Target, a nucleotidyltransferase domain protein from Rhodobacterales: MQLQADKAKEMKMVSKGAELRAQHADLDRLVVLCQSELSAVQVWLFGSRARGDHHANSDFDILAILPDDAPDAAEDPITVFLLRRRSGLHADLLVARLTDFEGARDTVNTISFIVHREGVRLDV

Starting design, a 78-residue minibinder: SRARRQARLARLIELAREARPVFRAKRAAYEEAVRRDPDGPETRVAREEYLDVRDFFRARLKMILLISPAAHRRVMAE

The predicted pose of the binder on its target:
């Protein structure tokens, strides 16, 4: 029973993120680039597209979670922007280290608070 | 570390301040191109240039907000 419930929850989360990547090839490319070039351990969609209250022209809000030992270059704003540009996706691509992301989980008015509550995993 | 976070914040603010006039210029150029020929090749190029700078500028502002809401308010007031 618990294993079946865990599988159903996992399938539902993967289905949403997998569906979005199938619908948006440039989103899929961005997720792959975050994983391969930044060693991202998680990639999240947040904002209006995660909530479902977006317009057709709404941008993607993307947060890539880096391992704590990621080099400073992986956080560099130019590196992150150029990686977003290579994907072809018009998105707000943000990065945070795992400990910072988890540490702000319950801090109201942070992006970590928002993502933990409404975010959609894209990296499963 | 605190020092690393402060250096990162300072760089983000610098980049946002540098990007703002470019963003405004590209937005204006795109709007003018649309007025002349909304479906023309010049409008398509201007749109991509505008969106590229807009994406850069907005992402910097959101990263500033992630680190320091007070710094974000200051940059937005400029």
């Amino acid at each position: 029973m618990q294993l079946q419930a865990d599988k159903a929850k996992e399938m539902k989360m993967v289905s949403k993120g997998a569906e979005l990547r199938a619908q948006h090839a440039d989103l899929d490319r961005l997720v792959v680039l975050c994983q391969s070039e930044l060693s991202a351990v998680q990639v999240w969609l947040f904002g209006s597209r995660a909530r479902g209250d977006h317009h057709a022209n709404s941008d993607f809000d993307i947060l890539a979670i880096l391992p704590d030992d990621a080099p400073d270059a992986a956080e560099d704003p130019i590196t992150v922007f150029l990686l977003r540009r290579r994907s072809g996706l018009h998105a707000d691509l943000l990065v945070a280290r795992l400990t910072d992301f988890e540490g702000a989980r319950d801090t109201v008015n942070t992006i970590s608070f928002i993502v933990h509550r409404e975010g959609v995993r894209l990296d499963v | 570390s605190r020092a690393r976070r402060q250096a990162r914040l300072a760089r983000l603010i610098e980049l946002a301040r540098e990007a703002r006039p470019v963003f405004r210029a590209k937005r204006a150029a795109y709007e003018e191109a649309v007025r002349r020929d909304p479906d023309g090749p010049e409008t398509r190029v201007a749109r991509e240039e505008y969106l590229d700078v807009r994406d850069f500028f907005r992402a910097r502002l959101k990263m500033i907000l992630l680190i320091s809401p007070a710094a974000h308010r200051r940059v937005m007031a400029e």

The site on the target combines a helical face (E75, P77, I78, F81, R84, R85) with a strand running from D92 to R97. H90 and A91 lead into that strand, and D59 and D61 form an acidic patch with D92. The binder's first helix lies by target E75, P77 and D100, while its second stretches from target H90 across the strand to I111. All structures and effects on binding described here are computed, not measured.

Round 1 makes the change D52→E in the binder's second helix, and predicted affinity stays about level. The aspartate forms salt bridges with target R84 and R85 and rests against F81 and R85, whereas the longer glutamate engages only R85. Elsewhere, binder R60, M63 and L65 gain contacts while L51 and D55 lose some, so the effects may cancel. The starting design remains the running best.

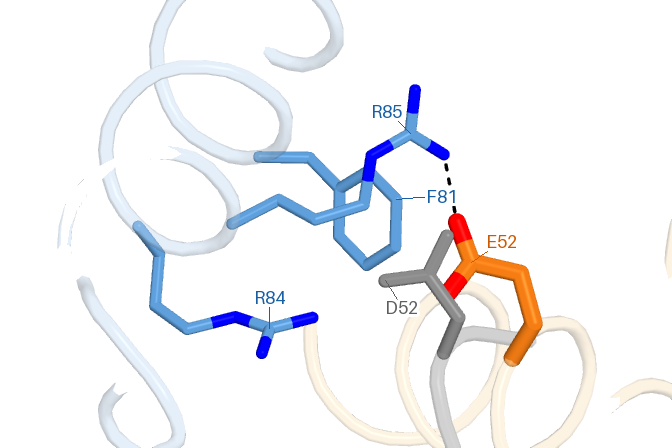
D52→E, with the old side chain in gray, the new one in orange and target F81, R84 and R85 in blue. Dashes in these pictures mark polar contacts in a single prediction; the text goes by what most predictions agree on, which may be fewer bonds.

In round 2, A59→S leaves computed binding about the same. This second-helix alanine only grazes target D92 and L93. Serine adds a hydrogen bond to D92, which may just repay the cost of taking its hydroxyl out of water. Alanine stays.

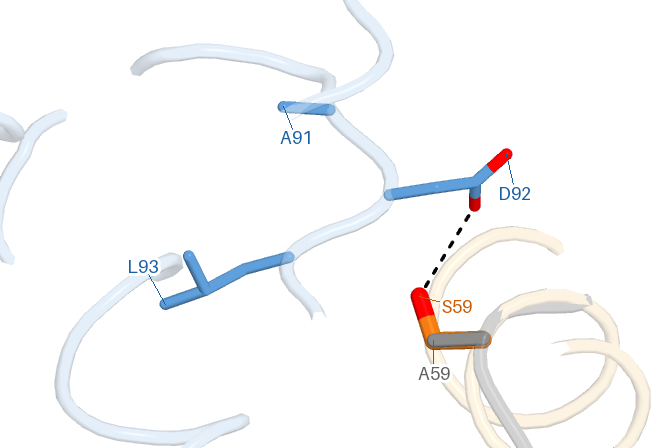
A59→S beside target A91, D92 and L93.

Round 3 tries R58→G, also in the second helix, with no real shift in predicted affinity. Glycine gives up the arginine's salt bridges to target D59 and D92, which suggests that they contribute little net energy. The change is not kept.

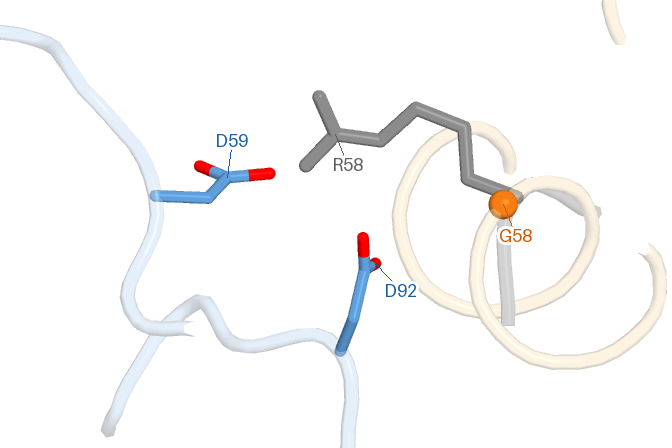
R58→G with target D59 and D92.

With D55→S in round 4, predicted affinity increases. The second-helix aspartate has a salt bridge to target R84 and a hydrogen bond to H90, but it also sits near the negative charges of target D59 and D92. Serine instead hydrogen bonds to the backbone of target A91. That bond and the relief from repulsion probably outweigh what is lost, and this design becomes the running best.

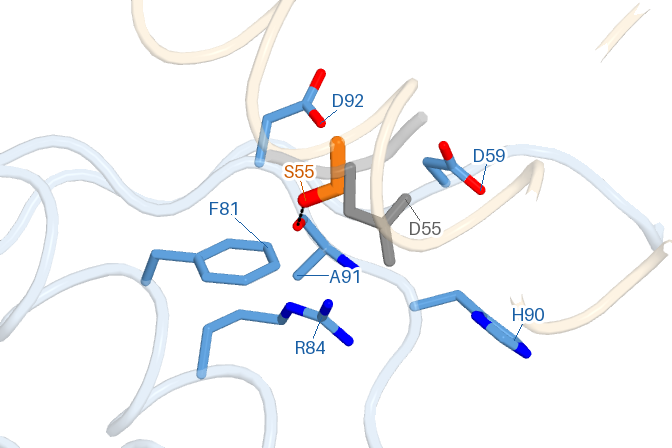
D55→S among target D59, F81, R84, H90, A91 and D92.

Round 5, E48→R, gives a poorer predicted binder. The glutamate, earlier in the second helix, only brushes target H90. Arginine finds no lasting partner, and binder L51 slips off H90. These small differences do not clearly explain the drop, and E48 stays.

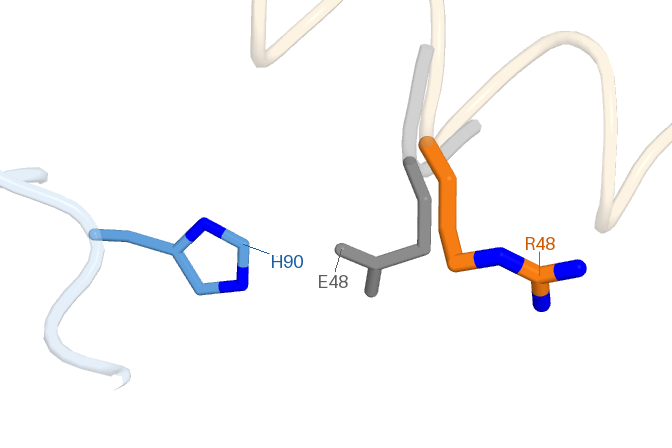
E48→R near target H90.

Round 6 tests A59→L, and computed binding goes down sharply. Alanine lies just within reach of target D92, L93 and L94, while the leucine variant cannot be placed on the target with confidence. Since serine was tolerated, the likely reason is that only a small side chain fits this close to the strand.

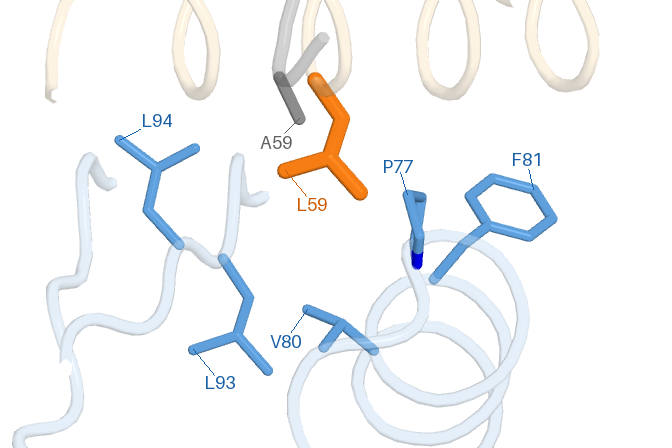
A59→L with target P77, V80, F81, L93 and L94.

After M63→V in round 7, predicted affinity decreases. Methionine reaches from the second helix to target L94 and V95, but the shorter, branched valine meets only L94. A new contact between binder L66 and target S112 apparently does not make up for the reduced hydrophobic cover.

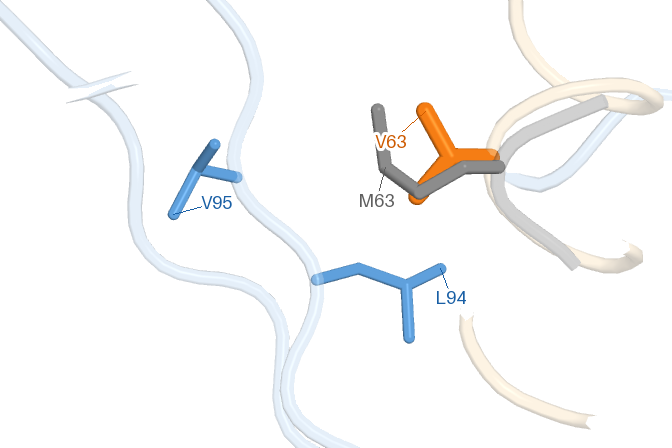
M63→V against target L94 and V95.

Round 8 brings F57→Y, and computed binding holds steady. Neither ring makes a lasting contact with the target from this second-helix position, so the added hydroxyl seems to have nothing to act on. The running best keeps F57.

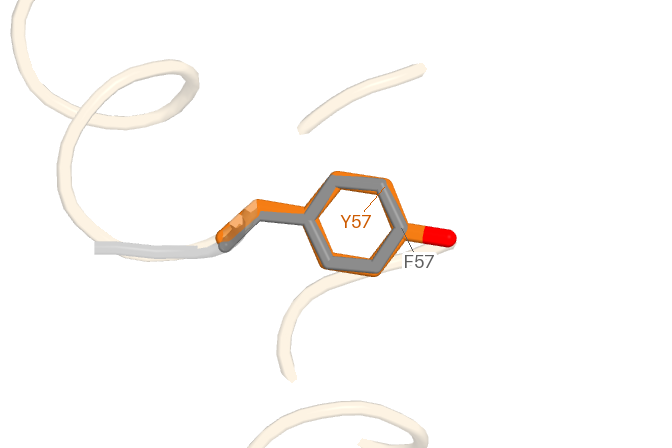
F57→Y, with no target residue near enough to be drawn.

R58→D, in round 9, makes a poorer predicted binder. The salt bridges to target D59 and D92 give way to a carboxylate close to D92. Because glycine removed the same bridges at no evident cost, repulsion between like charges is the more plausible cause.

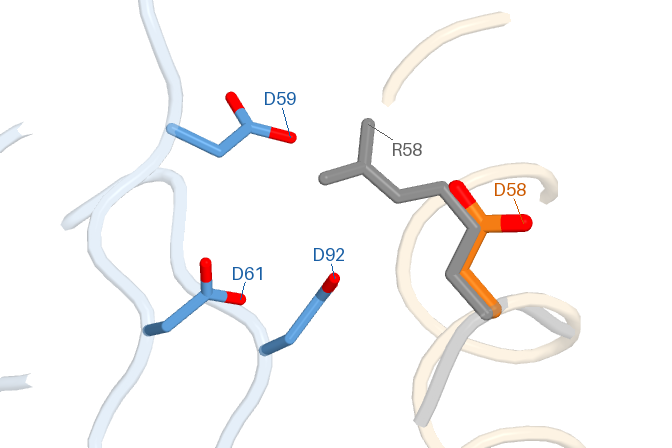
R58→D beside target D59, D61 and D92.

Round 10 introduces D52→F, and predicted affinity decreases steeply. The aspartate pairs with target R84 and R85, but phenylalanine yields no reliable bound arrangement to compare it with. A bulky, uncharged ring presumably suits these arginines badly.

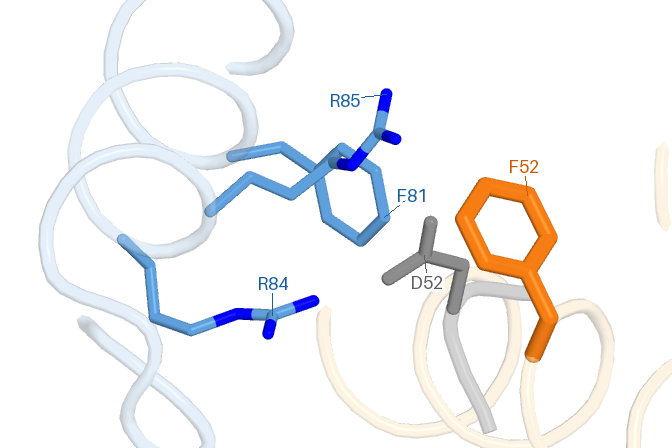
D52→F with target F81, R84 and R85.

With S55→F in round 11, computed binding goes down. The ring lies against target D59, R84, H90 and A91, but the hydrogen bond to the A91 backbone disappears and binder L51 leaves H90. Although phenylalanine touches more of the target, this spot appears to prefer a small, neutral hydrogen-bonding group.

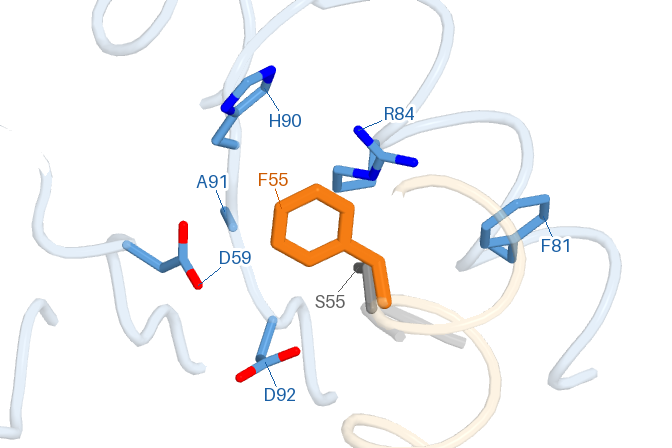
S55→F among target D59, F81, R84, H90, A91 and D92.

Round 12, L66→G, produces a comparable predicted binder. Leucine, far along the second helix, leans on target I111, whereas glycine only skims T110 and I111. Meanwhile binder S55 gains a hydrogen bond to target D92, and binder K62 stops packing against that residue. The leucine's contact looks dispensable, though the running best retains it.

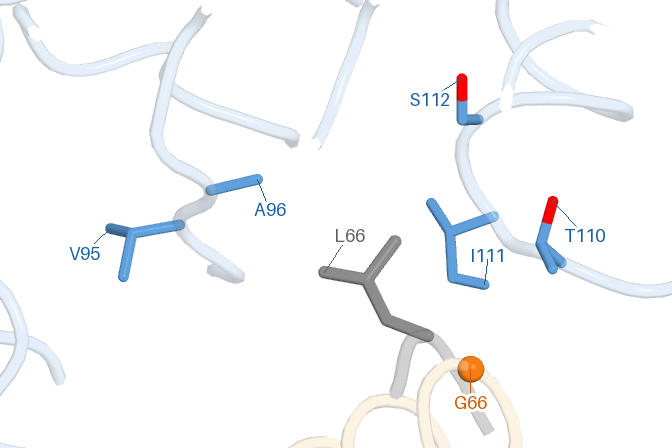
L66→G near target V95, A96, T110, I111 and S112.

In round 13, D52→W gives a far poorer predicted binder. As with phenylalanine, the aspartate that bridges to target R84 and R85 is gone and no trustworthy complex emerges. Lost charge, added bulk or both could be responsible.

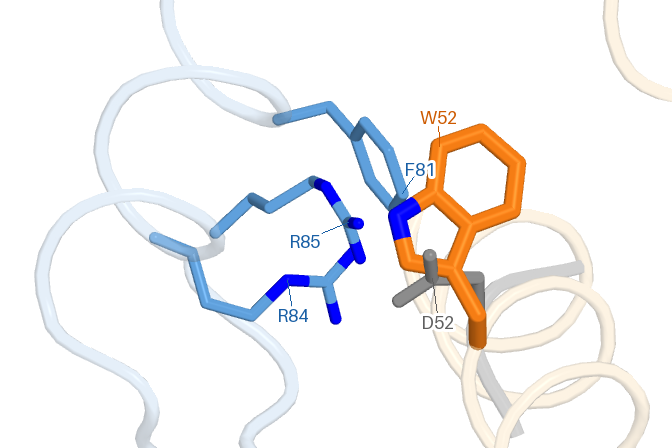
D52→W with target F81, R84 and R85.

Round 14 repeats D52→E, now alongside S55, and predicted affinity decreases. Glutamate keeps the salt bridges to target R84 and R85 but no longer packs against R85. Binder L51 also loses target H90, and binder R54 loses target D59. The same change was neutral in round 1, so the cost of the extra length seems to depend on the neighboring residues.

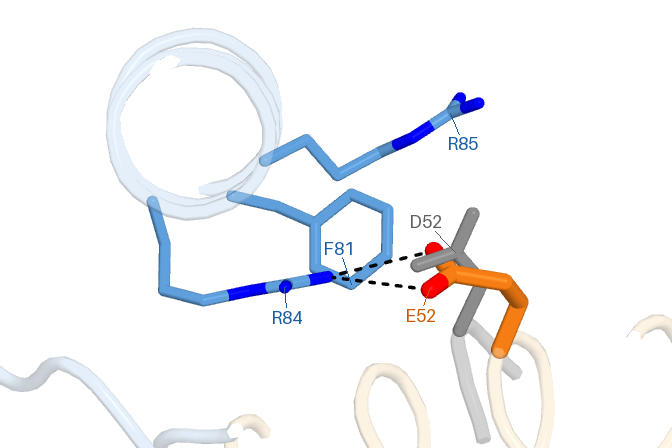
D52→E beside target F81, R84 and R85.

Round 15 swaps one positive side chain for another, K62→R, and computed binding goes down by a wide margin. From the second helix, either residue forms salt bridges with target D61 and D92 and rests on L94; only the packing against D92 is lost. The broader head of arginine may fit poorly, but the contacts do not account for so large an effect.

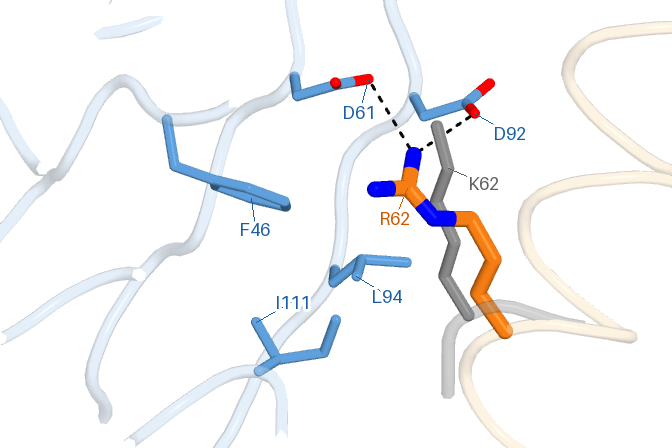
K62→R among target F46, D61, D92, L94 and I111.

R54→Y in round 16 yields a poorer predicted binder. The second-helix arginine bridges to target D59, while tyrosine has no stable partner. Binder L51, D52 and S55 also lose contacts with target H90, R85 and A91 respectively. This stretch may loosen as a whole, even though binder R60 gains a hydrogen bond to the backbone of target P77.

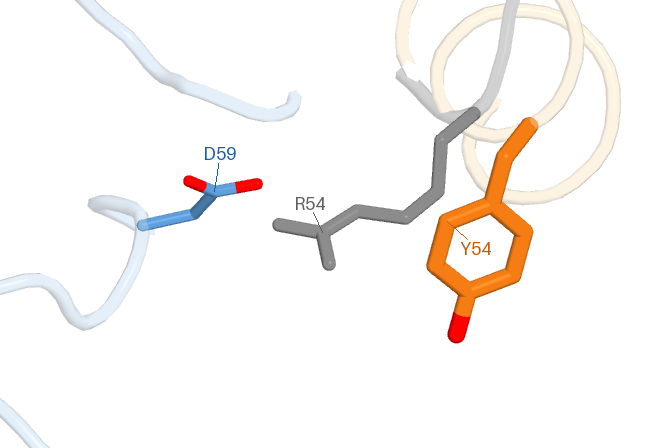
R54→Y near target D59.

Round 17 makes R8→L in the first helix, and predicted affinity increases greatly. Arginine forms a salt bridge with target E75, whereas leucine nestles against E75 and the ring of P77. Nonpolar packing is plausibly worth more here than a charge pair that competes with water. The design with L8 and S55 is the new running best.

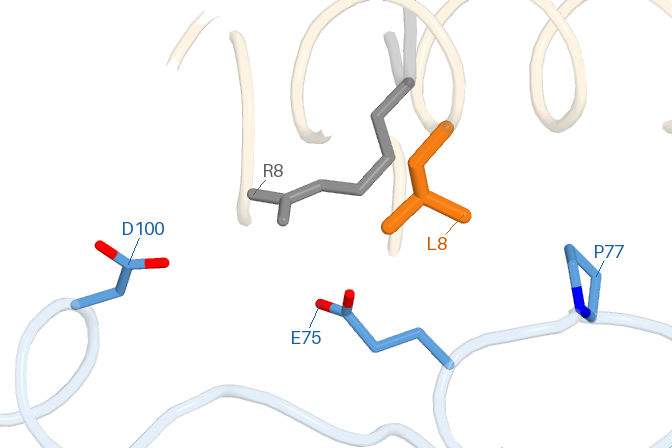
R8→L with target E75, P77 and D100.

Round 18 returns to R58→G, and computed binding is essentially unchanged. The bridges to target D59 and D92 vanish again, and binder S55 picks up a hydrogen bond to target R84. As in round 3, the arginine appears optional, but it stays.

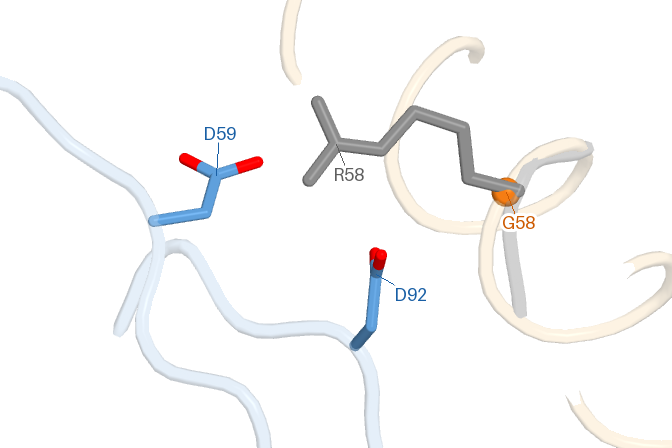
R58→G beside target D59 and D92.

In round 19, L12→N gives a better predicted binder and is kept. The first-helix leucine sits against target P77, which asparagine scarcely reaches. Binder L66 gains packing on target A96, while binder L8 and A59 lose theirs on target P77 and D92 respectively. The binder may settle a little differently, but the contacts offer no clear reason for the gain.

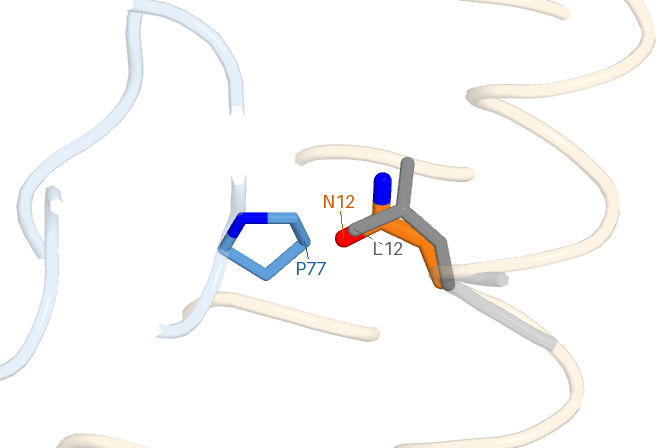
L12→N next to target P77.

The overall best design carries R8→L/L12→N/D55→S and is a far better predicted binder than the start, with a confidently modelled interface: SRARRQALLARNIELAREARPVFRAKRAAYEEAVRRDPDGPETRVAREEYLDVRSFFRARLKMILLISPAAHRRVMAE

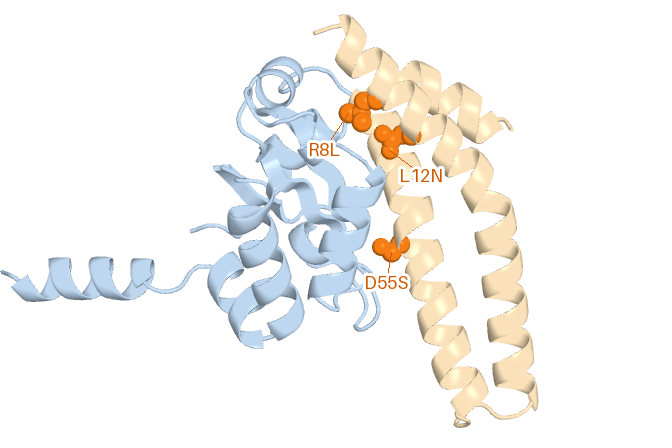
The whole final complex, with the target in pale blue, the binder in pale orange and the side chains of R8→L/L12→N/D55→S as orange spheres.

Against this target, the predictions favor a second helix matched to the site in both charge and size. On the binder, that means aspartate at 52 facing target R84 and R85, arginine at 54 facing target D59, and lysine at 62 facing target D61 and D92. They also favor a small, neutral hydrogen-bonding residue at binder position 55, a small one at 59, glutamate over arginine at 48, and the reach of methionine at 63 to cover target L94 and V95. Binder F56 rests on target I78 and F81, though no round tests its importance.

In the binder's first helix, the predictions strongly favor leucine over arginine at 8 and, for less clear reasons, prefer asparagine to leucine at 12. Binder positions 58 and 66 tolerate glycine, and 57 accepts tyrosine. The predictions argue against acidic residues at 55 or 58 beside the target's acidic patch, aromatic rings at 52, 54 or 55, and a bulky residue at 59. Even a change that preserves charge, such as K62→R, can carry a large cost in computed binding.